Designing an antibody against a Salmonella NadS family protein

How can an antibody grip a surface that offers charges, polar amides and small hydrophobic patches side by side? That is the problem posed by this site, a short loop and nearby helices of a NadS family protein from Salmonella enterica. Covering a polar group strips away its water, so the binder needs to supply a partner in return.

Target sequence: EPARVTRYELADVKAIRAQLNVSQSEMAKVLGTSLDTIKSWEPGRRNPTGLAAKVLATIQANPKFFQELAAH

Starting antibody Fv: VH: EVQLVESGGGLVQPGGSLRLSCAASGFTSNNAIIHWVRQAPGKGLEWVASINLPVDLIYYADSVKGRFTISADTSKNTAYLQMNSLRAEDTAVYYCARDDLGYEPIAFSIDYWGQGTLVTVSS VL: DIQMTQSPSSLSASVGDRVTITCRASQSDDDLLAWYQQKPGKAPKLLIYSASNLYSGVPSRFSGSRSGTDFTLTISSLQPEDFATYYCQQYFLGVWTFGQGTKVEIK

Predicted structure:
Amino acid sequence: EPARVTRYELADVKAIRAQLNVSQSEMAKVLGTSLDTIKSWEPGRRNPTGLAAKVLATIQANPKFFQELAAH
Amino acid sequence: EVQLVESGGGLVQPGGSLRLSCAASGFTSNNAIIHWVRQAPGKGLEWVASINLPVDLIYYADSVKGRFTISADTSKNTAYLQMNSLRAEDTAVYYCARDDLGYEPIAFSIDYWGQGTLVTVSS
Amino acid sequence: DIQMTQSPSSLSASVGDRVTITCRASQSDDDLLAWYQQKPGKAPKLLIYSASNLYSGVPSRFSGSRSGTDFTLTISSLQPEDFATYYCQQYFLGVWTFGQGTKVEIK
Repeated sequence: EPARVTRYELADVKAIRAQLNVSQSEMAKVLGTSLDTIKSWEPGRRNPTGLAAKVLATIQANPKFFQELAAH
Repeated sequence: EVQLVESGGGLVQPGGSLRLSCAASGFTSNNAIIHWVRQAPGKGLEWVASINLPVDLIYYADSVKGRFTISADTSKNTAYLQMNSLRAEDTAVYYCARDDLGYEPIAFSIDYWGQGTLVTVSS
Repeated sequence: DIQMTQSPSSLSASVGDRVTITCRASQSDDDLLAWYQQKPGKAPKLLIYSASNLYSGVPSRFSGSRSGTDFTLTISSLQPEDFATYYCQQYFLGVWTFGQGTKVEIK
């Protein structure tokens, strides 16, 4: 299996959000970003990068992290 | 056809415990949220707890937090509500309910309900 | 805490009347509100989801709308089978909140 790089594992933001059962607006609030940013990520026009990509990957691997984020 | 059948209700003294079951059929258990919603006699609906089955995320109403535990056994298509330290105000008909997870707006509403099981907490 | 204020608590109307029930959400950034009908001794049935979408099999005389934090369920021409209690429900980040209910009685 090839070495993992962040570009190979682009976050499927829509799939993550659907499994968490949250709206785009709620996702934006929890992640501390704008609704427009969430809307640009889901069809793939822009990809999450930097901190956002790390946070999304962490949520995907451990959905309870999202629940902790939402509490704060 | 989606069907939800609650069981395990009955009479219990304050401070006691009771375990409710919700047997589900006619849907894929891996892509759903299961709820418990209660209704005290003559009163309105009160959401109690939910479990998001695919990701195992659990939420409780403040009124039951620390006393009730929701769980599921997907191999049996069954969800449970363990109720401890019961109080008179927990007296209600308890409904099992479900929504399907998905990308559609209906995922934020509850379209499948069981018939309910009565829990009476009385001395 | 998310709170729902549903009004009126009860109303009486005649067959054919237009009936309006209002639910005020304390916090809502989107249309995550549903309406349910419950008849005595029965489980609730979903009528409207996402504020305005009619659930499958629900008669078209039922409709939902939103203005700000006020959500409205309308029955355009009340029928005898519409005698029931109606509940709104809001969703926010895993928490489900119901209004206190509106009992609709036929005169």

All structures and binding outcomes here come from prediction, not measurement. H: and L: mark the binder's heavy and light chains, and unprefixed residues belong to the target. Numbering runs sequentially along each chain rather than following an antibody scheme. Each variant is compared with the parent sequence, the best design up to that point.

What happens to affinity when H:Y103→N and L:F92→D are introduced? In the parent sequence, H:Y103 in CDR-H3 lies against K14, A15 and A18, and L:F92 in CDR-L3 rests on E26.

Result: Predicted affinity falls sharply. The variant cannot be placed on the target with confidence, so its contacts are unknown. Removing two rings and putting a carboxylate near E26 could both hurt.

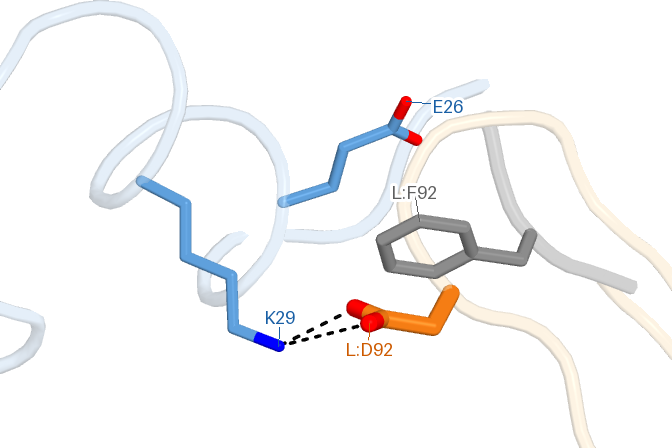
L:F92→D near target E26 and K29, with the old side chain gray, the new one orange and target residues blue. These views use one predicted model apiece and draw its polar contacts as dashes; some don't hold up in repeat predictions, and the text doesn't count them.

Could H:I106→S and L:Y91→K cost the binder some of its grip? H:I106 in CDR-H3 has no lasting target contact, while L:Y91 touches N21 and E26 and hydrogen-bonds to the N21 backbone.

Result: No, the predicted grip tightens, and both mutations enter the parent sequence. L:K91 keeps the hydrogen bond and adds a salt bridge to E26, while H:S106 stays out of contact. Nearby, H:D99 gains a hydrogen bond to N21 and L:F92 reaches K29. Charge pairing is the likeliest explanation, though the serine may contribute.

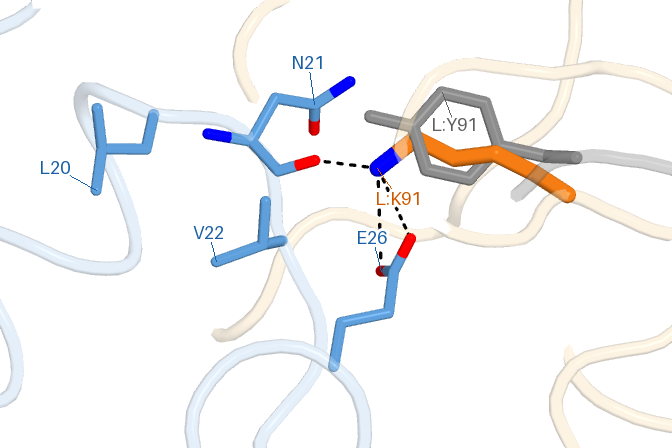
L:Y91→K with target L20, N21, V22 and E26.

Is binding increased, decreased or unchanged by H:G102→D and L:K91→Y? H:G102 in CDR-H3 makes no regular contact, and L:K91 bonds to E26 and the N21 backbone.

Result: Greatly decreased, by prediction. The tyrosine keeps the backbone bond but cannot form the salt bridge, and L:D30 now sits close to the like-charged E26. H:D102 finds no partner, and replacing glycine may also strain the loop.

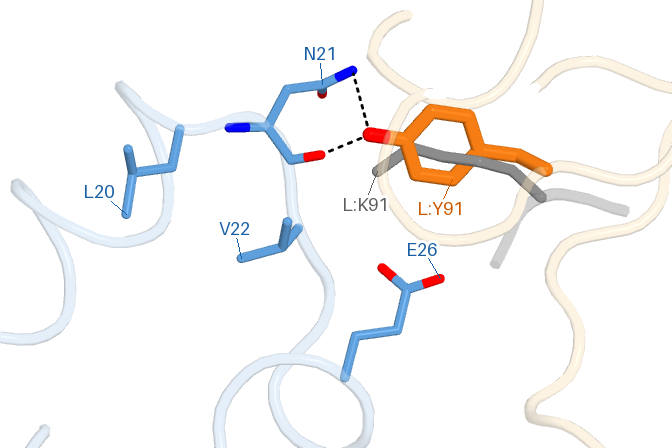
L:K91→Y with target L20, N21, V22 and E26.

Do H:D56→E and L:K91→T make the association less stable? Both original residues form salt bridges, H:D56 in CDR-H2 with K64 and L:K91 with E26.

Result: Yes, the modelled association is less stable. H:E56 only grazes K64, and L:T91 only grazes E26. Threonine is uncharged and probably too short to reach the N21 backbone as lysine does.

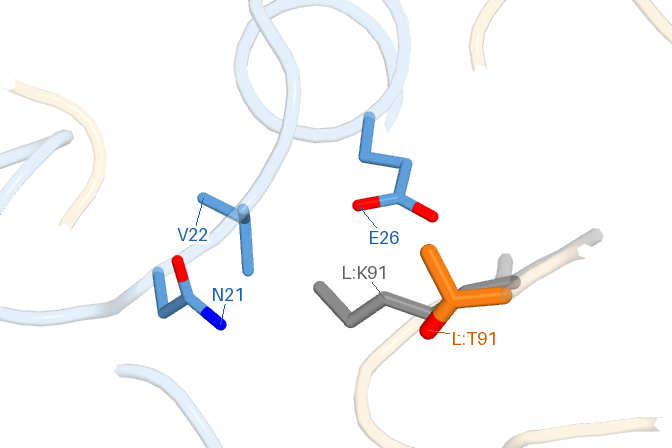
L:K91→T with target N21, V22 and E26.

How does affinity respond to H:V55→T and H:F108→Y? H:V55 in CDR-H2 touches P63, and H:F108 in CDR-H3 covers N21, V22 and S23.

Result: Predicted affinity rises, and both mutations are carried forward. H:Y108 keeps the ring contacts and adds hydrogen bonds to R17 and the V22 backbone. H:T55 touches Q19 as well as P63, and L:L93 reaches F66, although the H:D56 salt bridge is lost. Each mutation adds polarity with little change of shape, which plausibly suits this surface.

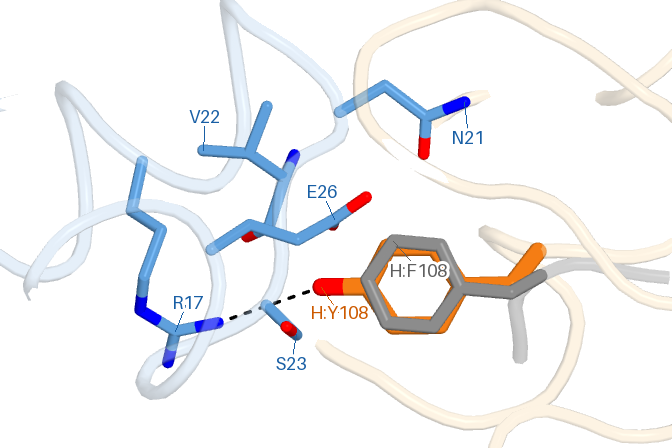
H:F108→Y with target R17, N21, V22, S23 and E26.

Could H:N52→M and H:Y59→N, both in CDR-H2, loosen the grip? H:N52 hydrogen-bonds to the Q19 backbone, and H:Y59 leans on Q67.

Result: Yes, the predicted grip loosens greatly. H:M52 lies against L20 and N21 without replacing the hydrogen bond, and H:N59 scarcely reaches Q67. The new packing apparently cannot repay those losses.

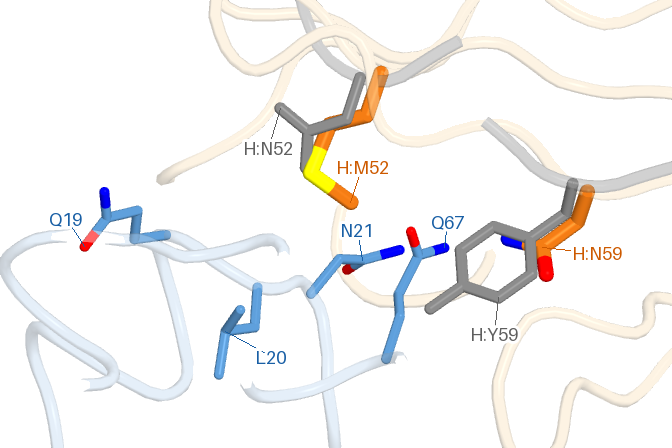
H:N52→M and H:Y59→N with target Q19, L20, N21 and Q67.

How should the effect of L:F92→L and L:L93→E be classed? L:F92 rests on E26 and K29. L:L93 touches E26, V30 and F66, and its backbone hydrogen-bonds to E26.

Result: Predicted binding is greatly decreased, and no reliable binding arrangement emerges. Glutamate seems ill suited to a spot between hydrophobic residues and another acid, but the missing ring may matter too.

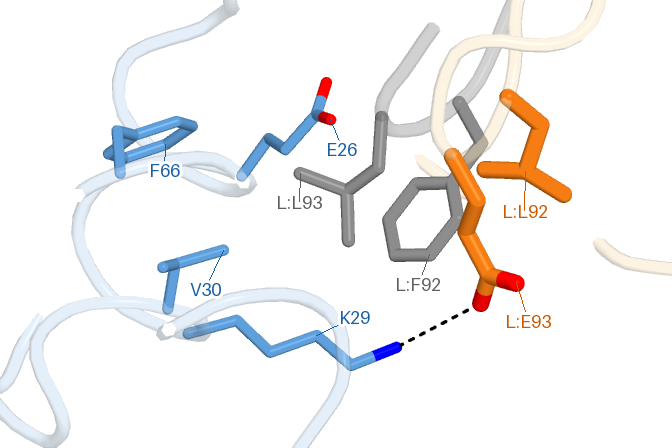
L:L93→E and L:F92→L with target E26, K29, V30 and F66.

Do H:Y59→N and H:L101→Q destabilize the complex? H:Y59 contacts Q67, and H:L101 in CDR-H3 sits against N21.

Result: Yes, the complex is predicted to be less stable. H:Q101 stays on N21 and adds hydrogen bonds to the A18 and Q19 backbone, but H:N59 hardly meets Q67. Losing the tyrosine may outweigh the new bonds.

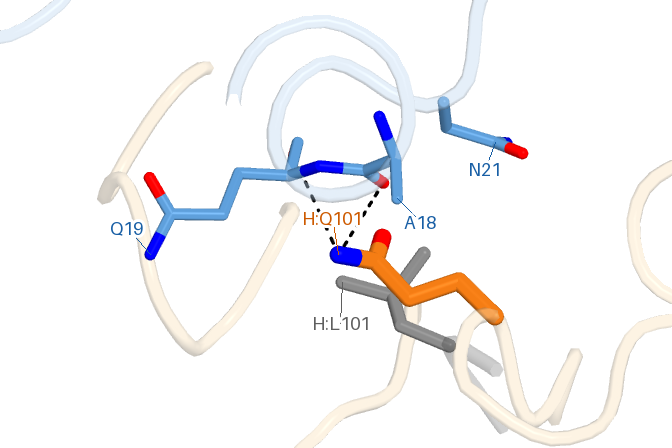
H:L101→Q with target A18, Q19 and N21.

What happens to affinity with H:T55→E and H:Y59→S? H:T55 touches Q19 and P63, while H:Y59 covers Q67.

Result: Computed affinity falls steeply. H:E55 hydrogen-bonds to Q19 and stays on P63, whereas H:S59 only brushes Q67. A small residue at H:59 is again a suspect, as is the cost of partly burying a glutamate.

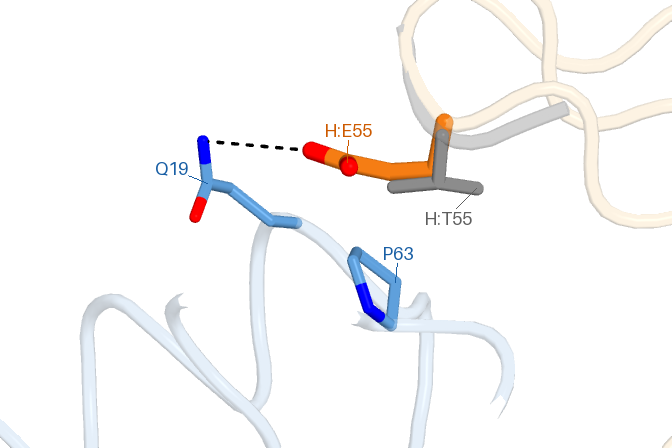
H:T55→E with target Q19 and P63.

Could H:L101→I and L:D29→S weaken the hold? H:L101 contacts N21, and L:D29 in CDR-L1 hydrogen-bonds to S25.

Result: No, the predicted hold stays about as before, and the parent sequence is kept. H:I101 only skims A18 and Q19, and L:S29 has no lasting contact. Neither original contact appears essential.

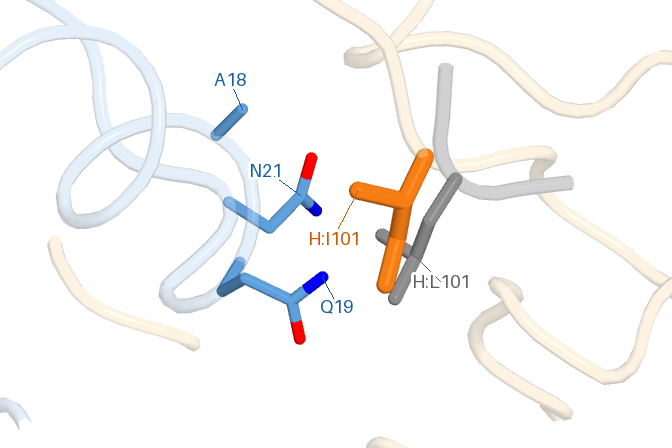
H:L101→I with target A18, Q19 and N21.

Do H:Y108→D and L:K91→R increase binding, decrease it or leave it unchanged? H:Y108 spans N21 to S23 and bonds to R17 and the V22 backbone, while L:K91 engages N21 and E26.

Result: Predicted binding decreases. L:R91 reproduces the lysine's interactions, but H:D108 loses touch with the target. H:P105 settles against K14, R17 and A18, apparently without making up for the lost ring.

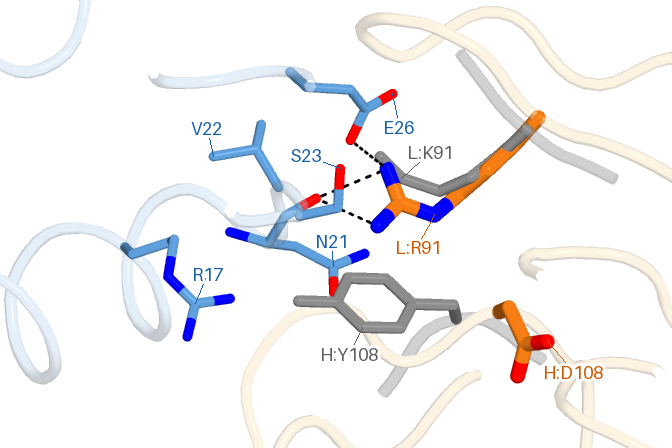
L:K91→R and H:Y108→D with target R17, N21, V22, S23 and E26.

Is the association less stable with L:D29→I and L:F92→I? L:D29 bonds to S25, and L:F92 lies across E26 and K29.

Result: Yes, far less stable in the prediction. L:I29 makes no consistent contact, and L:I92 keeps E26 but misses K29. Since the variant with serine at L:29 is tolerated, the lost ring is the likelier cause, though isoleucine at L:29 may carry its own cost.

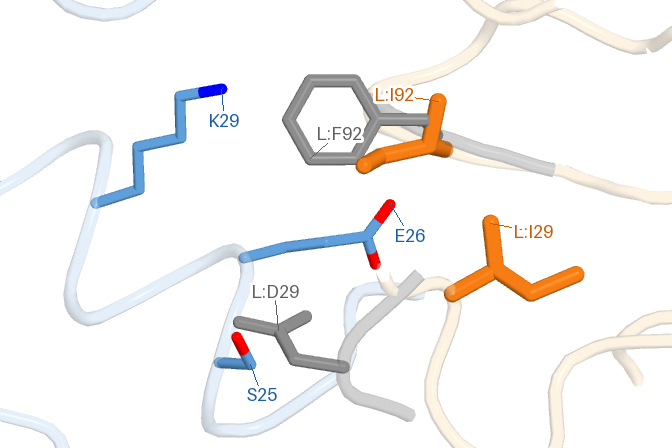
L:F92→I and L:D29→I with target S25, E26 and K29.

What do H:S109→A and H:D111→L do to affinity? Both positions lie in CDR-H3, and neither holds a contact with the target.

Result: Predicted affinity rises, and both mutations join the parent sequence. The new residues also stay off the target. H:Y103 gains contact with A15 and A18, while H:D99 loses its bond to N21. A shift in loop shape is possible, but the contacts do not clearly explain the gain.

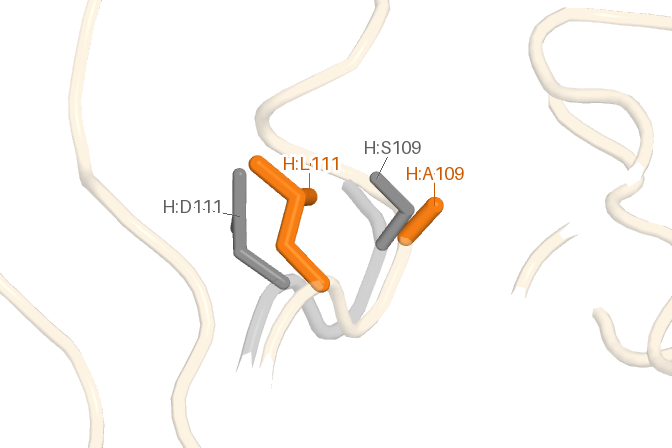
H:S109→A and H:D111→L, with no target residue near enough to show.

Could H:Y103→D and H:Y108→F cost some grip? H:Y103 lies along K14, A15 and A18. H:Y108 covers N21 and V22 and bonds to R17 and the V22 backbone.

Result: No, the predicted grip is about the same, so the parent sequence stays. H:D103 forms a salt bridge with K14, and H:F108 covers N21 to S23 without the hydrogen bonds. Either both mutations are mild or the new bridge offsets the losses.

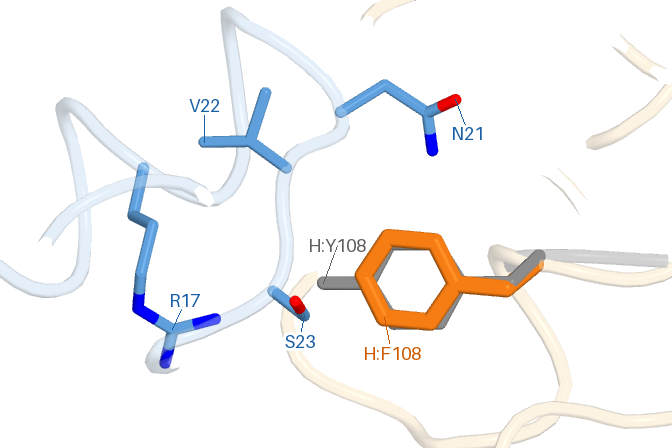
H:Y108→F with target R17, N21, V22 and S23.

Is binding higher, lower or unchanged with H:D99→Y and H:L101→P in CDR-H3? H:D99 only grazes N21, while H:L101 rests against it.

Result: Much lower, by prediction. H:Y99 meets N21, but H:P101 makes only glancing contact with A18 and N21. The hydrogen bonds from the H:A107 backbone to N21 and from H:Y108 to R17 disappear, although H:Y108 gains one to the S23 backbone. The bulky ring or the rigid proline may distort the loop.

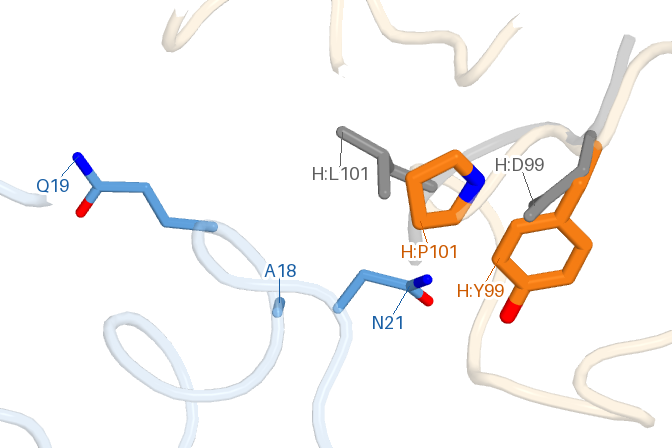
H:L101→P and H:D99→Y with target A18, Q19 and N21.

Do H:N52→R and L:D30→S make the complex less stable? H:N52 hydrogen-bonds to the Q19 backbone, and L:D30 in CDR-L1 to S23.

Result: Yes, predicted stability drops sharply, and no dependable placement is found. Arginine may be too long for the asparagine's niche, and serine may be too short to reach S23.

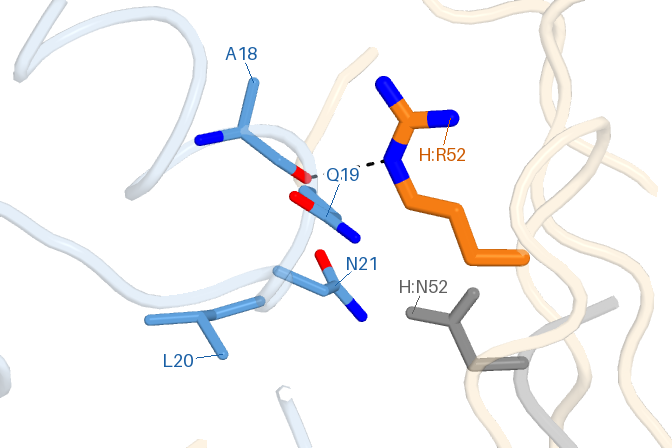
H:N52→R with target A18, Q19, L20 and N21.

The best design overall carries H:V55→T, H:I106→S, H:F108→Y, H:S109→A, H:D111→L and L:Y91→K. It is predicted to bind far better than the starting antibody, with a confidently modelled interface.

Final sequence: VH: EVQLVESGGGLVQPGGSLRLSCAASGFTSNNAIIHWVRQAPGKGLEWVASINLPTDLIYYADSVKGRFTISADTSKNTAYLQMNSLRAEDTAVYYCARDDLGYEPSAYAILYWGQGTLVTVSS VL: DIQMTQSPSSLSASVGDRVTITCRASQSDDDLLAWYQQKPGKAPKLLIYSASNLYSGVPSRFSGSRSGTDFTLTISSLQPEDFATYYCQQKFLGVWTFGQGTKVEIK

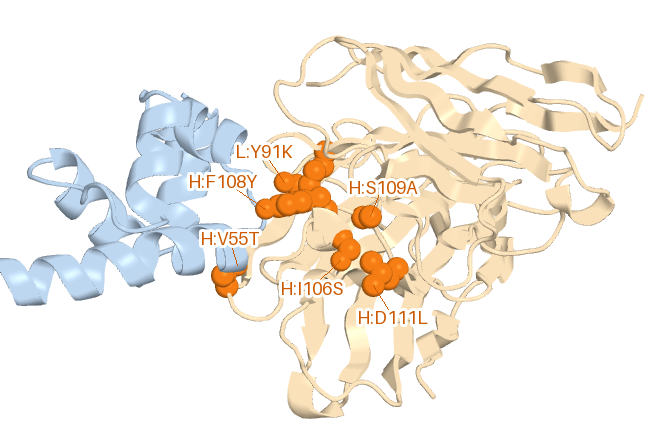
The final complex, with the target pale blue, the binder pale orange and side chains that differ from the start as orange spheres.

What does this target want from a binder? Because every mutation comes paired with another, preferences at single positions are inferences. The predictions favor enclosing the N21–S23 loop, with H:I33 and H:L101 against N21, the H:A107 backbone bonded to it, L:D30 bonded to S23, and an aromatic ring at H:108. They favor a long, positive side chain at L:91 to pair with E26, followed by phenylalanine at L:92 across E26 and K29 and leucine at L:93 against V30 and F66.

In CDR-H2 they favor a compact hydrogen-bonding residue at H:52 for the Q19 backbone, threonine at H:55 by P63, and tyrosine at H:59 beside H:L57 on Q67. H:103 and L:29 appear more forgiving, and CDR-H3 positions away from the target are worth varying. The predictions argue against placing acids at L:92 or L:93, shrinking the rings at H:59, H:108 or L:92, lengthening H:52, and combining a bulky H:99 with proline at H:101.